The target is 2,3,4,5-tetrahydropyridine-2,6-dicarboxylate N-acetyltransferase from Clostridium botulinum.

Target sequence: MSYNLTDPYEIARFIKESKKSTPVKVYVNGDLSKALMDDIEWYGANGFYILIGESDLIAKIILDNKHLIKHFRLENDRRNSAIPMLDLLEVDARIEPGAIIRDKVTIGKNAVVMMGAVINIGAEIGDGTMVDMNAVIGARGKLGKNVHLGAGAVVAGVLEPPSKEPCTIGDNVLIGANSVILEGVRIGSGSVVAAGSVVAEDVPEGVVVAGSPAKIIKLVDDKTKGKTQLLDDLRK

Starting minibinder sequence: SKEKEEEMKKIQKEMDEAKKKYRRKMEENKGDTPEAKEKREEILKEFAAEMQPLMKRMKAARQ

Modelled complex:
């Protein structure tokens, strides 16, 4: 099942057309048996109700029935949000608590998205790829297969203009912790970005880059391949 | 287009040949001596200098 548009103009149109939302969930102890609640989703009876809907509509219901409400508990997590979150129930990958993933993100099978990872609209995550804790993938960032995006690393996003190329990470790339991949950068397959690097220019296949700005410091060899092999065990 | 795909293939071949050449140069200069390390740094600078225009051409061909 495909959840994502690959056309950047379709992503821009989706964002433009999305209705902004401030959804809330409210638990009410009170008599709402005669309340006008046609514009929201609600459940309950006999002095206990759960109300789900837009905050303005629910606020009006509570105000109009204030004299009948003993108390209530409101839960919310967003205000005027323009883009829905990805529906996780059909994702064939491991998603840890606290990951924040916008709609229209594609996640390959056997991928892992760790706690606190943030992934914006239009990003593509290849099969078997690890998005480590607190890593960031900006809009339309594209990661190939068996990539490790290290903890706290950032892949910069591109939404405007839609014609601008996003960051692209090839297969079997290791991106070290707290590194930053600047807008539009391409990282060739099999390469390694050392932790803490700032990558401002495209990286060819099979090299190790380090520093700010990152420079090639060696060619990938058997020792470097061994380090990437250890990370594969964590994905199972 | 066909022309874009052919140019990209040509550029990729050039990059592959550069990678082979410089991997051989690195192998020829193995060792932990200060002289070997310095030579390898020079080789990597030469590699980066040769790859830079190829990667720019590849980027242009992609557009």

All structures are computed, and every statement about binding is a prediction drawn from them rather than a measurement.

## K13E

K13E, a charge reversal in binder helix 1, is predicted to be neutral. Neither lysine nor glutamate makes a stable contact with the target, which probably explains the tolerance. Binder L44 loses its contact with target K218 at no apparent cost. The starting design remains the parent.

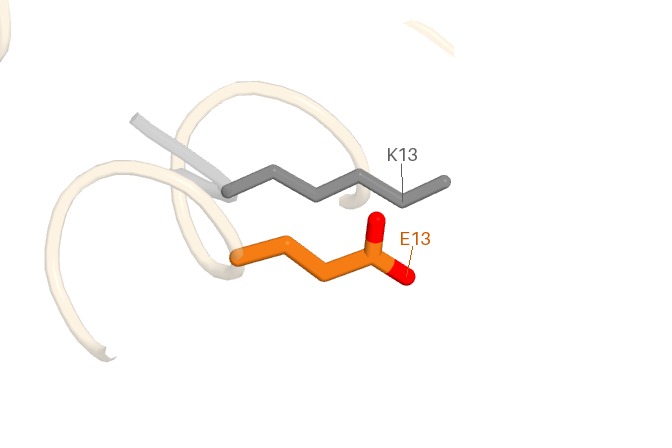
K13E, with the old side chain gray and the new one orange; target residues, blue in close-ups, are too distant to appear here. Throughout, dashed lines are the polar contacts of just the one model drawn; the discussion ignores those that don't recur across predictions.

## M55K and R62Q

The helix 2 double mutant M55K/R62Q ranks far worse than the parent and is dropped. In the parent, M55 rests against target D202 and P204, while R62 touches target R186 despite their shared positive charge. The mutant cannot be placed reliably on the target. Putting a charge beside the nonpolar ring of target P204 may hurt, but this mutant does not separate the two effects.

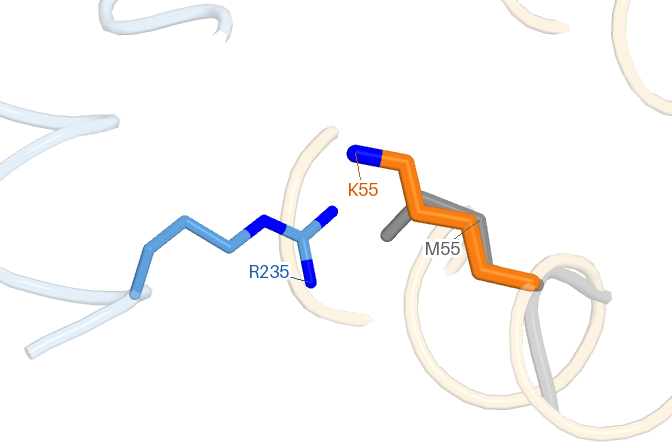
M55K, with the parent superimposed on the mutant's pose and target R235 drawn.

## K19N and F47W

Combining K19N in helix 1 with F47W in helix 2 is strongly disfavored by the calculation. Binder K19 only grazes target E205, whereas F47 lies on a hydrophobic patch formed by target strand residues V207, I216 and L219. The mutant has no dependable binding mode. Tryptophan may be too bulky for this patch, although a contribution from K19N cannot be excluded. Neither mutation is kept.

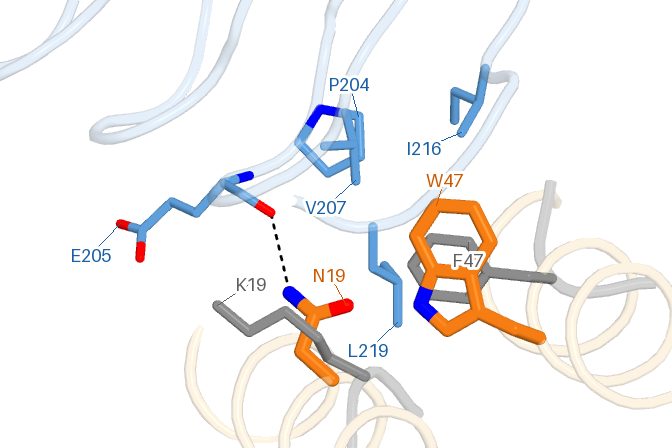
F47W and K19N with target P204, E205, V207, I216 and L219.

## M55R

With M55R alone, the modelled interaction gets much weaker. No reliable complex emerges to replace the one in which methionine meets target D202 and P204. Arginine could in principle pair with the aspartate, but the result suggests that nonpolar contact with the proline matters more.

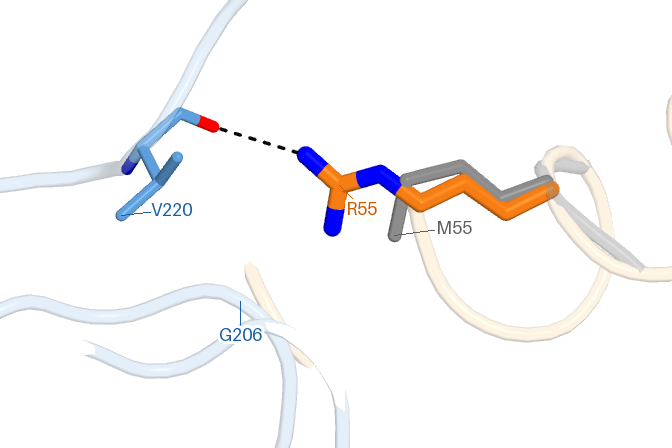
M55R, with the parent overlaid on the mutant's pose and target G206 and V220 shown.

## M55H

M55H also ranks far below the parent. Histidine is shorter than arginine and mostly uncharged, yet the binder's placement is again uncertain. Its polar, rigid ring is probably a poor substitute for methionine against target P204, so the parent retains M55.

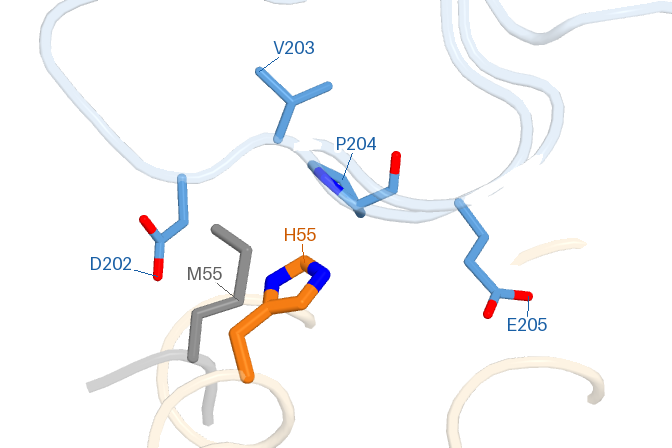
M55H with target D202, V203, P204 and E205.

## F47S

F47S is predicted to be highly deleterious and is discarded. It removes the aromatic ring that covers target V207, I216 and L219, leaving no well-defined complex. A small, polar serine presumably cannot bury this hydrophobic surface.

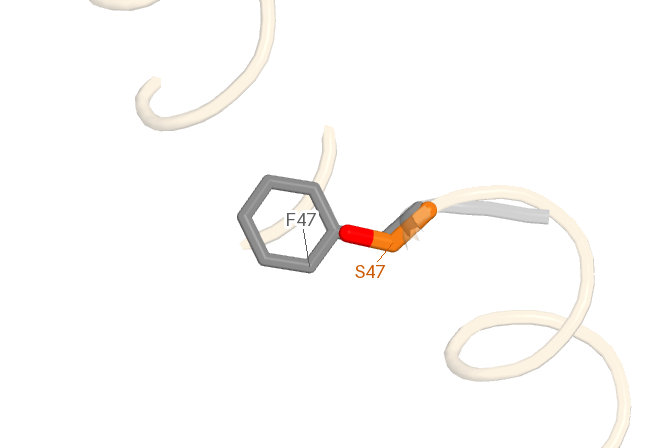
F47S, with the parent superimposed on the mutant's pose and no target residue near enough to draw.

## I11V

I11V, in helix 1, leaves the ranking essentially unchanged. The side chain loses one carbon at a position with no persistent target contact in either form. Elsewhere, binder K19 and M26 gain contacts with target E205 and L219, respectively, without a predicted benefit. The parent stays the same.

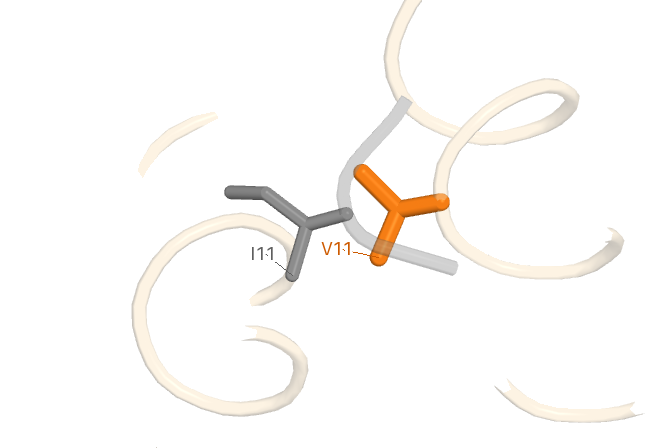
I11V, with no target residue close enough to show.

## L44I and M55V

The helix 2 pair L44I/M55V is predicted to be beneficial, and this mutant becomes the parent. Binder L44 touches target strand residues I217, K218 and L219, whereas I44 touches only I217. V55 preserves the contacts with target D202 and P204, consistent with a preference for nonpolar side chains there.

Helix 1 contacts also change. Binder K19 gains a hydrogen bond to the backbone of target E205, and both K19 and Y22 now meet target L219, while binder R23 loses its hydrogen bond to the target V220 backbone. The two β-branched residues may seat the helices more favorably, but neither can be credited individually.

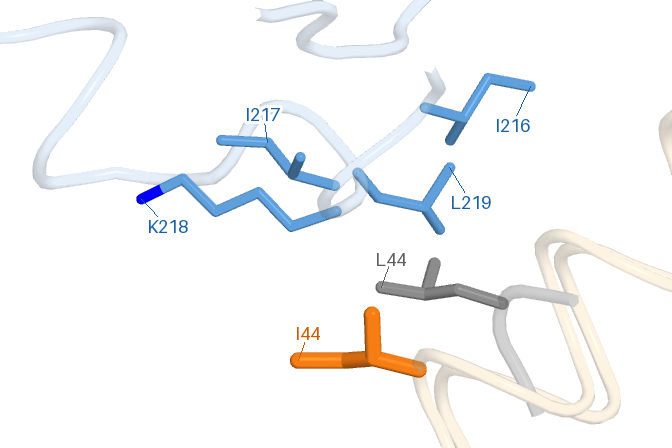
L44I with target I216, I217, K218 and L219.

## F47Y

F47Y ranks about level with the new parent and is not carried forward. Tyrosine keeps the contact with target L219 but loses V207 and I216 as the binder shifts. Binder A48 reaches target I216, and M26 replaces K19 and Y22 against target L219. Binder K19 also trades its backbone hydrogen bond with target E205 for a salt bridge to that residue. These gains and losses may roughly cancel.

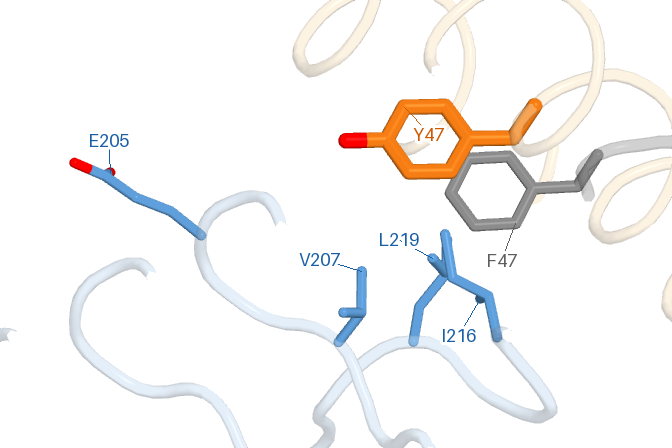
F47Y with target E205, V207, I216 and L219.

## R23M

R23M, in helix 1, is expected to hurt binding, so arginine stays. Both side chains lie against target L219, and the contacts do not explain the difference. Methionine does lack the hydrogen-bonding groups of arginine, but the bond to target V220 is already absent in this parent.

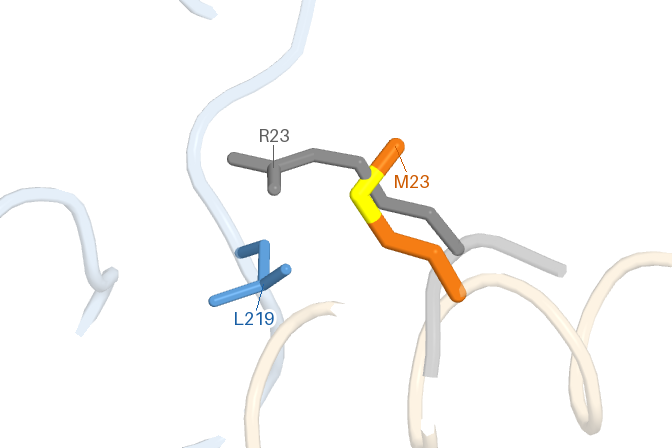
R23M with target L219.

## K19Y

The calculation slightly favors K19Y, which joins L44I and M55V in the parent. Lysine's hydrogen bond to target E205 and contact with L219 give way to a tyrosine that rests on target G206 and hydrogen-bonds to the backbones of G206 and V220. Binder I44 also reaches target K218 and L219. The gain may be small because binder Y22 leaves target L219, and binder D16 approaches the similarly charged target E205.

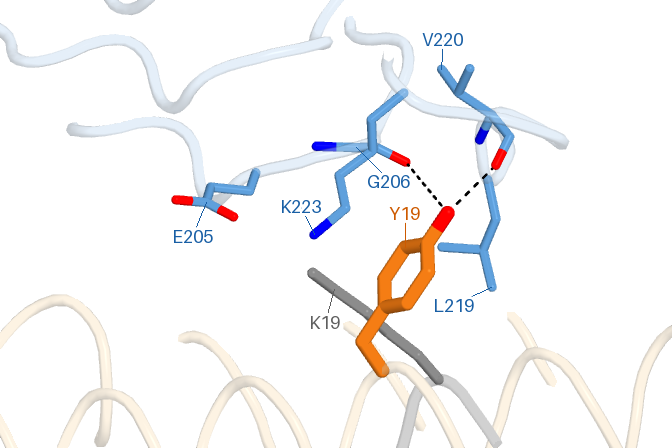
K19Y with target E205, G206, L219, V220 and K223.

## Y19L

Y19L makes the modelled interaction stronger and is carried forward. Leucine gives up both of tyrosine's hydrogen bonds and sits against target L219 instead of G206. A salt bridge between binder K59 and target D202 also disappears. Because binder I44 and F47 already meet target L219, leucine plausibly extends a hydrophobic cluster that is worth more than the lost polar contacts, which must compete with water.

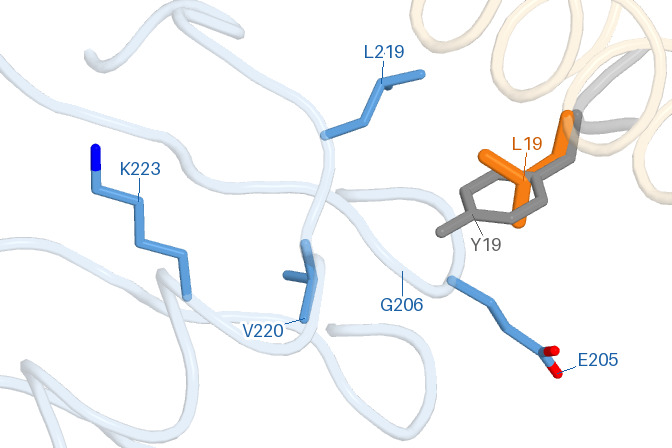
Y19L with target E205, G206, L219, V220 and K223.

## Q12N and R62Y

Q12N in helix 1 together with R62Y in helix 2 ranks far worse, and neither is retained. Binder Q12 only brushes target E205, while R62 in this parent touches target R186 and forms a salt bridge with target D202. The mutant yields no trustworthy placement. Tyrosine cannot supply that salt bridge, a plausible cause, although R62Y is not tested alone.

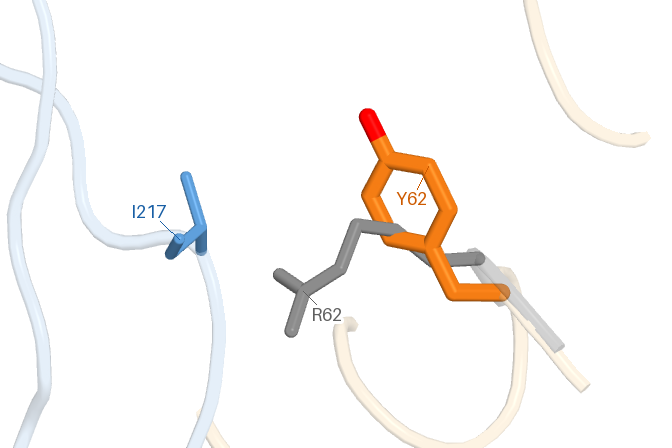
R62Y, with the parent overlaid on the mutant's pose and target I217 drawn.

## F47Y in the L19 background

Repeated in the current parent, F47Y is predicted to be strongly deleterious and is rejected. Like phenylalanine, tyrosine here contacts target V207, I216 and L219. Binder A48 gains contact with target I216, K56 a salt bridge with target E201, and K59 a hydrogen bond to the target G184 backbone. However, binder M15 leaves target P204, and R23 loses the hydrogen bond to the target V220 backbone that this parent has regained.

The hydroxyl may be costly when held against the hydrophobic patch, a cost that the earlier F47Y mutant perhaps avoids by shifting. Tolerance in one background evidently need not transfer to another.

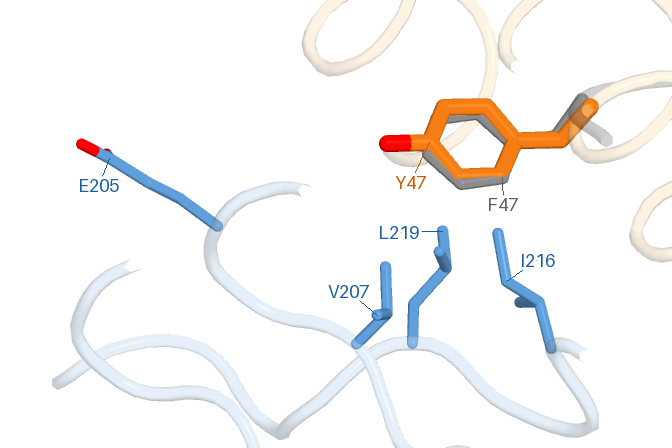
F47Y with target E205, V207, I216 and L219 drawn.

## Final design and target preferences

The best design carries K19L, L44I and M55V. It ranks far better than the start, and its interface is predicted with moderate confidence.

Final sequence: SKEKEEEMKKIQKEMDEALKKYRRKMEENKGDTPEAKEKREEIIKEFAAEMQPLVKRMKAARQ

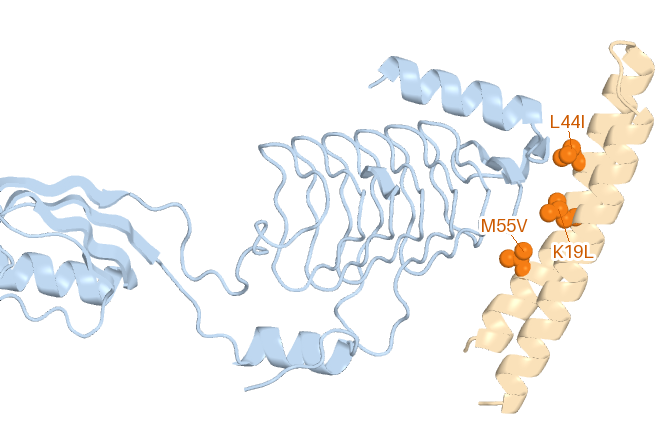
The whole final complex, with the target pale blue, the binder pale orange and the side chains that differ from the start as orange spheres.

The predictions favor a binder that covers target V207, I216, I217 and L219 with hydrophobic side chains: leucine at 19, phenylalanine at 47 and an aliphatic residue such as isoleucine at 44. A second nonpolar group, binder M15, M51 and V55, meets target loop residue P204. Arginines supply the polar links, R23 to the target V220 backbone and R62 to target D202, although support for keeping R62 comes only from double mutants.

The predictions disfavor charged or polar residues at binder position 55 and methionine at 23. At 47, they disfavor serine, tyrosine in the final background, and possibly tryptophan. At 19, they favor nonpolar contact with target L219 over additional hydrogen bonds.